Designing a minibinder against a bacterial GNAT acetyltransferase

The target is a bacterial acetyltransferase of the GNAT family.

Target sequence: MLGEATRKMGCLVRPAMEHLDVYCAALSMGWSPDNLRPDAAQEELAEITKCPRTFLSRLEDLQGQGPPVILPDGSSVPRLPSLKRWIWANGFCGSIALRWQSDTDDLPPTCLGHVGYAVVPWRRREGLANAALKEMLPIAREVGLQRVDLAVDPDNTASIGVIKAAGGRYVKTFITPEQIGGHTDALYRIDL

Starting minibinder: MTKEEVIEEMKRKYGDDYELRFLEDGDYLYVIIAKPSNPFSPLIVILFKKEDDEWKFDEKAEKR

Computed backbone of the complex, before any changes:
């Protein structure tokens, strides 16, 4: 199922126990794996402290069985099928996540895109987001997606450049749901 | 600075009041500084980057 594409060598690693010390250090330096929620960093540190193996086991959730996702307004929605990879290139670089619904490329309104990534501040502008996004695309195909949607702040020219370099095209500008802040985002799409 | 010099300097600055951990990861050295009562919730993380076979200060983050 997640066979040949997930075995490609590159910058993506499957999160494991040996990665946690550095991952926790990064969370402690003000980096958040959730671009919409700075508080996610402290929540993950608490989860890791409670039981690191449980935390890790939830980072590949092909059936969407994990706890509800907390939105920026504090409300919650059901978790979608999802997986995370950590970006590692001569040191820790960040996190990239993929989420989807079974048998469709569509997403609920409170999930803005299939892929999200967050690079630690000290590793930005090294091309790492582009490499990570490109490595995630075969994985997205393996889970059944025929396209990948990414939502991005229209003023985030760096992320837009990453998306375009990976083959993304502009689809629309839209207002996010109130639960996510009601702000303006641009939707980009990569056909797989 | 050599790694030994970083360790000595960090212990001099923080060692009396905090627990320190040193994590080497690629070209980065993380200095993790926490209260003894809560070692898994760091208060200060200092990052050094390896350049020209030396560890050079790169970034510092503090939490409250």
């Amino acid at each position: 199922m997640l066979g040949e594409a997930t075995r490609k060598m590159g910058c993506l690693v499957r999160p494991a126990m040996e990665h946690l010390d550095v991952y926790c250090a990064a969370l402690s330096m003000g980096w958040s794996p959730d671009n919409l929620r700075p508080d996610a960093a402290q929540e993950e540190l608490a989860e890791i402290t409670k039981c690191p193996r449980t935390f890790l086991s939830r980072l590949e959730d092909l059936q969407g069985q994990g706890p509800p996702v907390i939105l920026p307004d504090g409300s919650s929605v059901p978790r979608l099928p999802s997986l995370k990879r950590w970006i590692w290139a001569n040191g820790f670089c960040g996190s990239i996540a993929l989420r989807w619904q079974s048998d469709t490329d569509d997403l609920p309104p409170t999930c803005l895109g299939h892929v999200g990534y967050a690079v630690v501040p000290w590793r930005r502008r090294e091309g790492l987001a582009n490499a990570a996004l490109k490595e995630m695309l075969p994985i997205a195909r393996e889970v059944g997606l025929q396209r990948v949607d990414l939502a991005v702040d229209p003023d985030n020219t760096a992320s837009i450049g990453v998306i375009k370099a990976a083959g993304g095209r502009y689809v629309k500008t839209f207002i996010t749901p109130e639960q996510i802040g009601g702000h303006t985002d641009a939707l980009y799409r990569i056909d797989l | 600075m050599t790694k030994e010099e970083v360790i000595e300097e960090m212990k001099r600055k923080y060692g009396d009041d905090y627990e320190l951990r040193f994590l080497e990861d690629g070209d980065y050295l993380y200095v993790i500084i926490a209260k003894p009562s809560n070692p898994f919730s760091p208060l200060i993380v200092i990052l050094f980057k390896k350049e020209d076979d030396e560890w050079k200060f790169d970034e510092k983050a503090e939490k409250r």

All structures and binding changes here are a computational model's predictions, and none was observed experimentally.

What happens when the starting binder takes I32→M in its second strand, with F40→Y and S41→N in a loop?

Prediction: The mutant is a better predicted binder and becomes the running best. M32 keeps the contact with target A25. F40 lay against target T49, while Y40 also reaches I48 and P52, and N41 adds a contact with target L45. Binder Y30 gains a hydrogen bond to target W122. Broader coverage of nonpolar surface may explain the gain, though no swap is isolated.

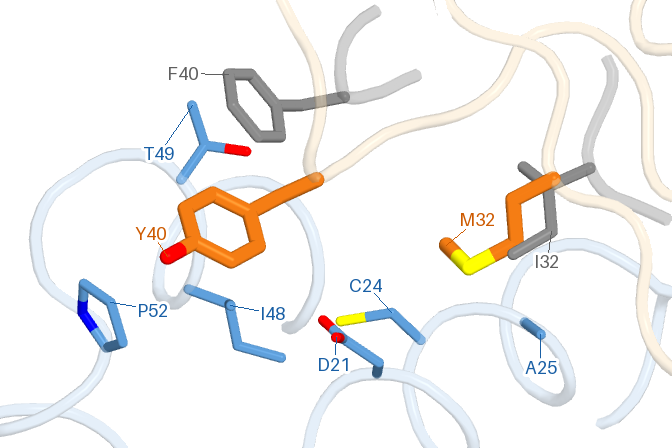
F40→Y and I32→M near target A25, I48, T49 and P52, with old side chains gray, new ones orange and target residues blue. Each close-up shows one of several predicted models, with close polar atoms joined by dashes; the text counts only contacts that most of the models share.

How does the running best respond to R21→H and Y30→F, in the first and second strands?

Prediction: These swaps are predicted to weaken binding and are dropped. R21 formed a salt bridge with target D21, which the shorter, mostly neutral histidine does not replace. F30 still rests on target A25, M29 and W122, but loses V22 and the hydrogen bond to W122. Binder D25 also lets go of target W88.

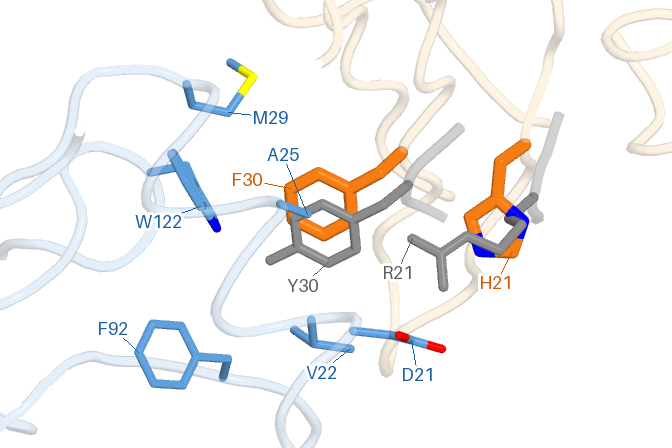
Y30→F and R21→H near target D21, A25, M29 and W122.

What about L47→Q and E59→G, in the third and fourth strands?

Prediction: The pair is computed to be favorable and joins the running best. Q47 lies against target M29 and W122, as leucine did, while G59 gives up most of the glutamate's contact with M29. Binder M32 gains target C24, but Y30 loses target V22 and M29. These contacts do not readily explain the gain.

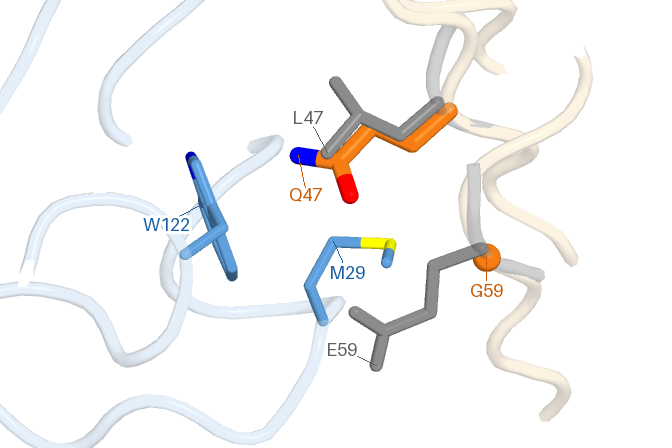
L47→Q and E59→G beside target M29 and W122.

How do the loop swap D27→Q and the strand swap M32→H fare?

Prediction: This mutant is expected to be a weaker binder and is set aside. Q27 loses the aspartate's hydrogen bond to target N90. M32 fitted against target C24 and A25, whereas H32 only grazes C24. A rigid, polar ring may suit that patch less than flexible methionine.

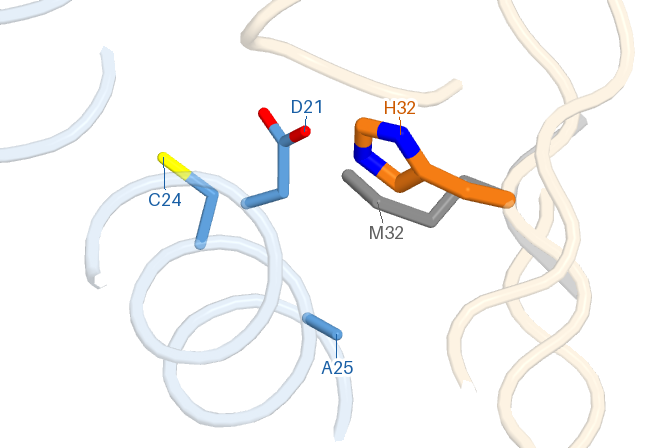
M32→H near target D21, C24 and A25.

What does D27→N do alongside D58→L and E62→K in the fourth strand?

Prediction: Predicted binding is about unchanged, so the running best stays. Position 58 only brushes target W122 with either side chain, and position 62 has no lasting contact. N27 gives up the hydrogen bond to target N90, which suggests that this bond is dispensable.

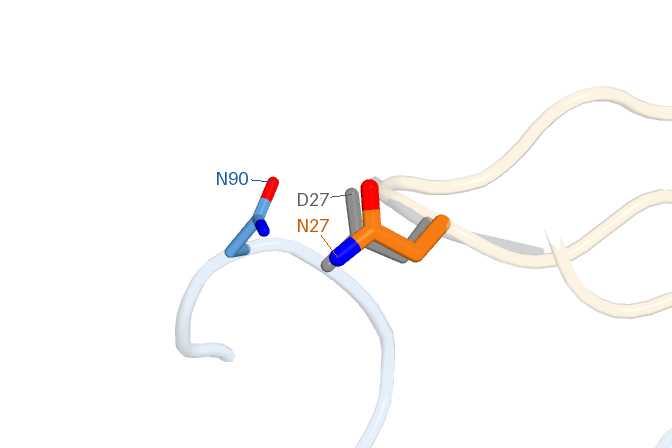
D27→N beside target N90.

And if D27→N comes with Y28→W in the second strand and K63→V near the C-terminus?

Prediction: The result is a poorer predicted binder and is not kept. N27 again loses its bond to target N90. W28 stays against target W122 and R123 but loses the tyrosine's hydrogen bond to the W122 backbone. V63 touches target S28 instead of hydrogen-bonding to Q42, and binder N38 loses its bond to target T49. Since D27→N was tolerated before, the other swaps are likelier causes.

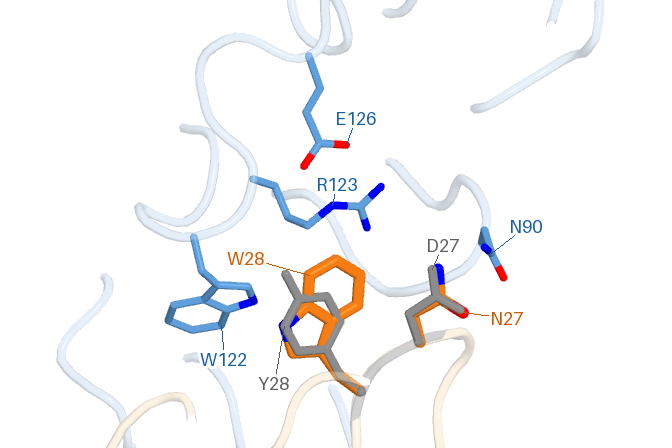
Y28→W and D27→N near target N90, W122 and R123.

What follows from D25→H in the first strand, together with Y40→H and K63→R?

Prediction: The swaps are computed to be highly unfavorable and are discarded, with no reliable binding pose emerging. In the running best, D25 sits against target V22, W88 and G91 and hydrogen-bonds to W88 and the F92 backbone. Y40 covers target L20, C24, I48 and P52, and K63 bonds to target Q42. Any of these could have been disrupted.

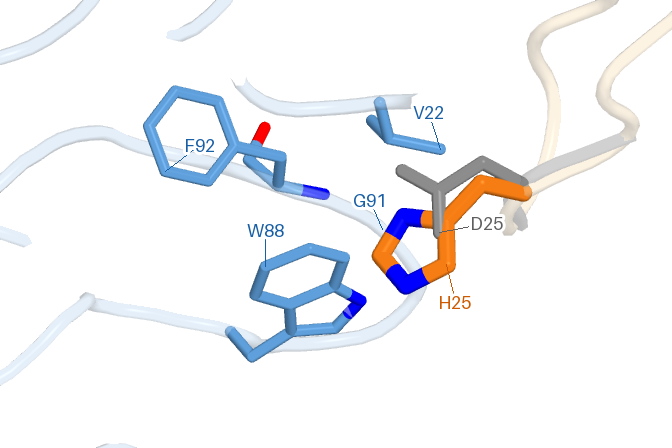
D25→H laid onto the earlier pose, near target V22, W88, G91 and F92.

How does Y40→H fare with Y30→W and the loop swap P42→K?

Prediction: This mutant is expected to be a much weaker binder and is dropped. W30 adds target M29 but loses the hydrogen bond to W122. H40 leaves the tyrosine's nonpolar patch and only skims target T49, while K42 loses the proline's contact with target S28. The loop appears to have lost much of its grip.

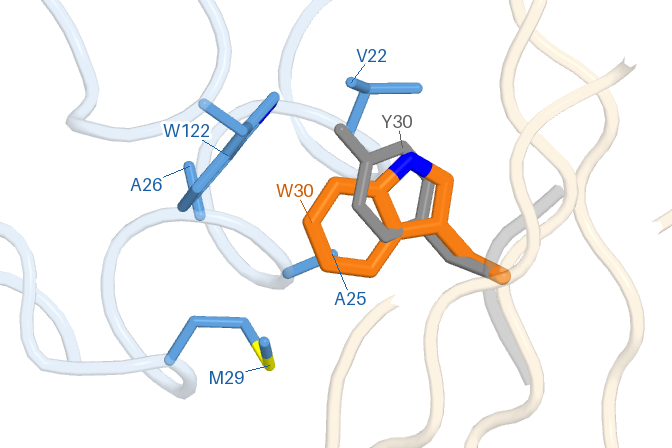
Y30→W near target A25, M29 and W122.

What is the effect of D25→M, Y40→W and G59→F?

Prediction: Binding is predicted to weaken sharply, and the running best stands. The mutant cannot be placed reliably on the target, so explanations are tentative. Methionine cannot reproduce the hydrogen bonds of binder D25, and the larger rings may crowd the Y40 patch or target M29.

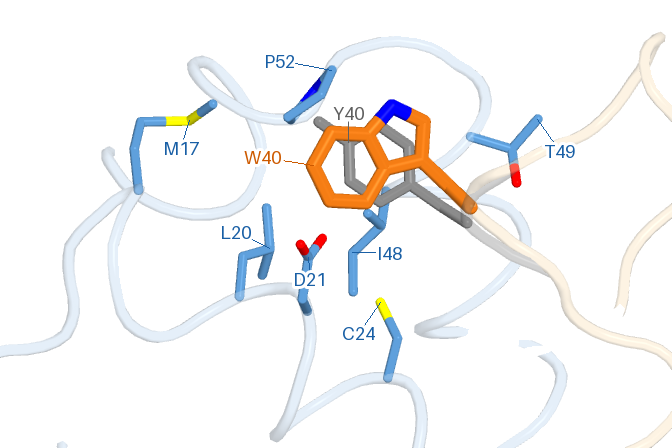
Y40→W near target L20, C24, I48 and P52.

What if the adjacent loop residues change, with N41→R and P42→L?

Prediction: This is a far poorer predicted binder and is rejected. R41 loses the asparagine's contact with target L45, and L42 keeps little of the proline's contact with target S28. Binder Y30 and M32 also lose packing. Proline restricts the backbone, so replacing it may unsettle the loop.

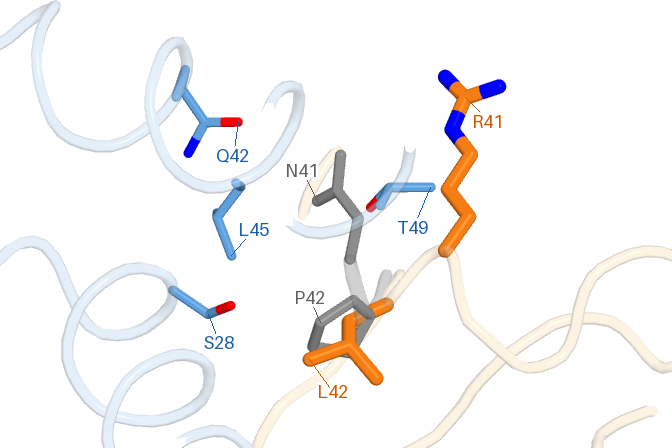
N41→R and P42→L near target S28, L45 and T49.

How do D25→W, Y40→W and P42→S work together?

Prediction: The combination is computed to be strongly unfavorable and is not kept. No dependable pose is found. Possible causes are the lost carboxylate near target F92, extra bulk near target I48 and P52, and a looser loop at target S28.

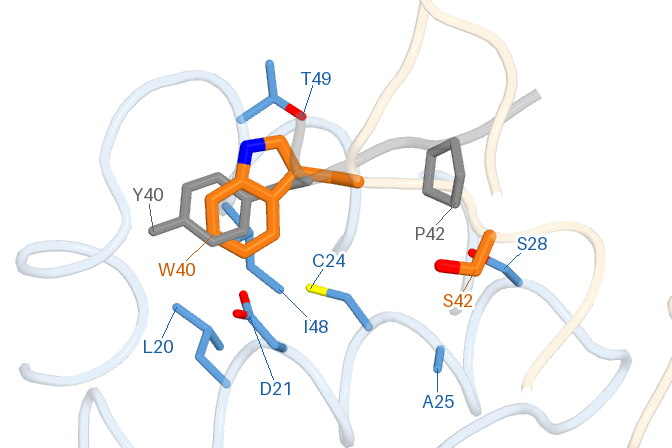
Y40→W and P42→S near target C24, S28, I48 and T49.

What comes of P42→D, A61→S in the fourth strand, and K63→L?

Prediction: The mutant is expected to be a far weaker binder and is discarded. D42 loses target S28, S61 moves from target M29 to S28, and L63 cannot hydrogen-bond to target Q42. Binder M32 leaves target C24 and A25 for D21, which Y40 also now contacts. These new contacts apparently fail to offset the losses.

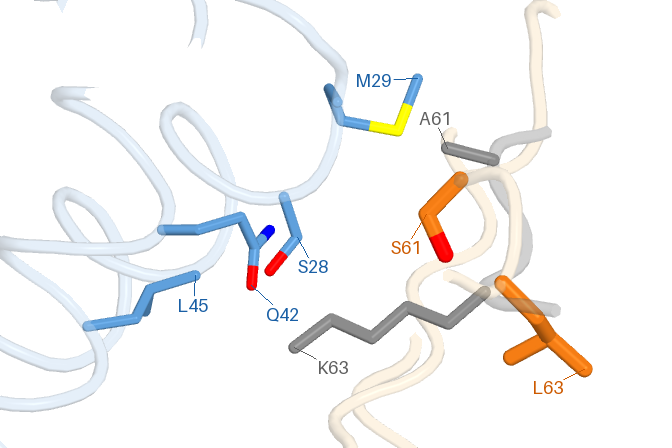
A61→S and K63→L near target S28, M29 and Q42.

What happens when R21→K accompanies D27→N and Y30→F?

Prediction: The swaps are predicted to strengthen binding, giving a new running best. K21 keeps the salt bridge to target D21 and also packs against it. F30 trades the hydrogen bond to target W122 for contact with M29, and N27 loses its bond to target N90. Binder D25 loses target W88 but settles against F92. Y30→F fared worse alongside H21, which suggests that the positive charge at 21 matters.

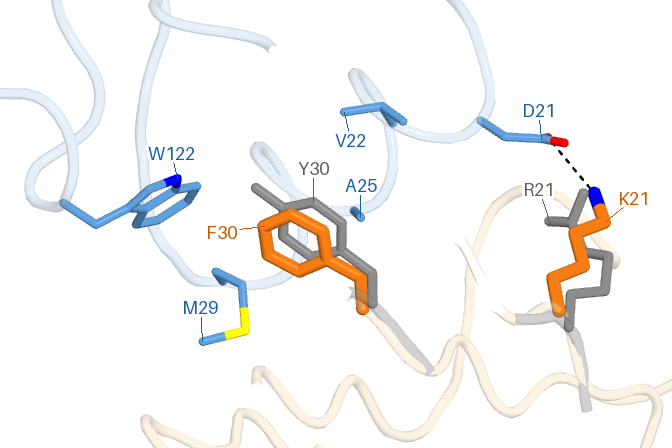
Y30→F and R21→K near target D21, A25, M29 and W122.

How does this design take the strand swaps K21→S, L23→R and Q47→R?

Prediction: It becomes a much poorer predicted binder, and the swaps are dropped. The pose shifts, and none of the new side chains holds a lasting contact. Gone are the salt bridge to target D21, the leucine's packing on target D21 and V22, and the glutamine's on target M29 and W122. Charged arginines may be ill suited to these largely nonpolar spots.

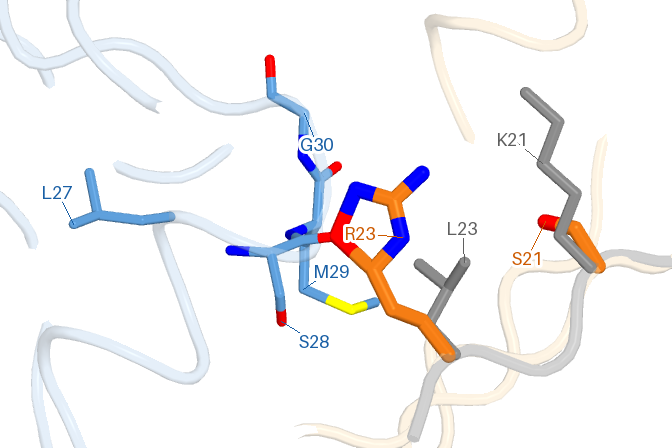
L23→R and K21→S near target S28 and M29, with the old binder laid onto the new pose.

What about K21→N, F30→V and A61→F?

Prediction: These swaps are computed to be very unfavorable and are rejected, with no trustworthy pose to inspect. Asparagine cannot form the salt bridge to target D21. Valine is probably too small to span target A25, M29 and W122, and F61 may crowd M29.

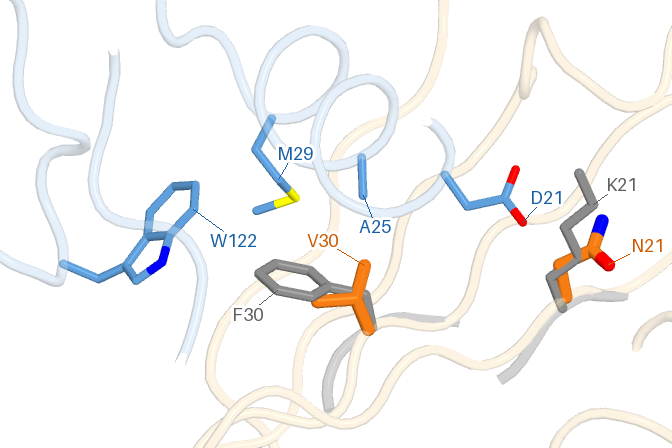
F30→V and K21→N laid onto the earlier pose, near target D21, A25, M29 and W122.

What results from D25→G, P42→M and K63→R?

Prediction: Binding is predicted to weaken greatly, and the running best is retained. Again the pose is unresolved. Glycine removes the side chain that met target V22, G91 and F92, M42 replaces the proline at target S28, and R63 may not reproduce the lysine's bond to target Q42.

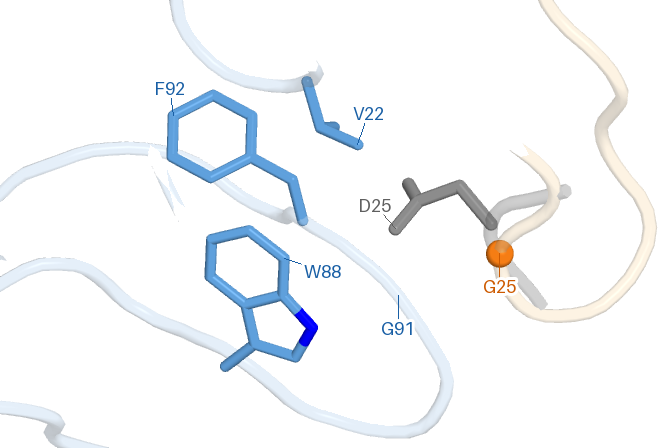
D25→G laid onto the earlier pose, near target V22, G91 and F92.

The best design overall carries R21→K, D27→N, Y30→F, I32→M, F40→Y, S41→N, L47→Q and E59→G. It is a far better predicted binder than the start, with a confidently modelled interface.

Final sequence: MTKEEVIEEMKRKYGDDYELKFLEDGNYLFVMIAKPSNPYNPLIVIQFKKEDDEWKFDGKAEKR

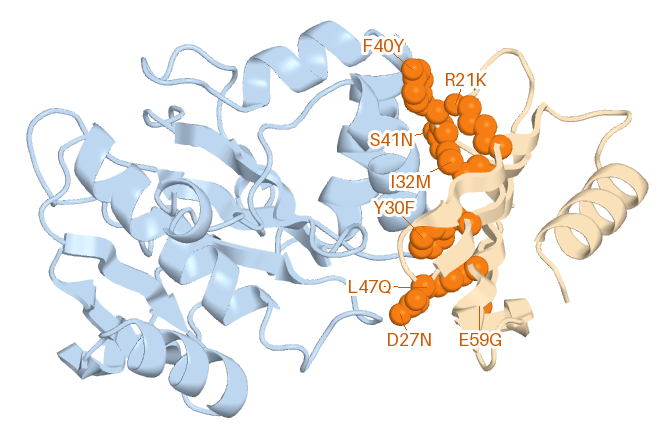
The final complex, with the target pale blue, the binder pale orange and the changed side chains as orange spheres.

For this target, the predictions favor lysine or arginine at binder position 21 to pair with target D21, and aspartate at 25 to bond to the target F92 backbone. They favor L23 against target V22, Y28 against target W122 and R123, phenylalanine or tyrosine at 30 over target A25 and W122, and M32 on target A25. In the loop, they favor Y40 on the target's L20, C24, I48 and P52 patch, N41 by target L45 and P42 on target S28. Uncharged Q47 and small A61 suit target M29, while K63 reaches target Q42. Hydrogen bonds to target N90 and W88 appear optional.

The predictions argue against replacing binder D25 or P42, losing the charge at 21, or putting histidine or tryptophan at 40. Each was always tried with other swaps, so these cautions are inferred from recurring patterns.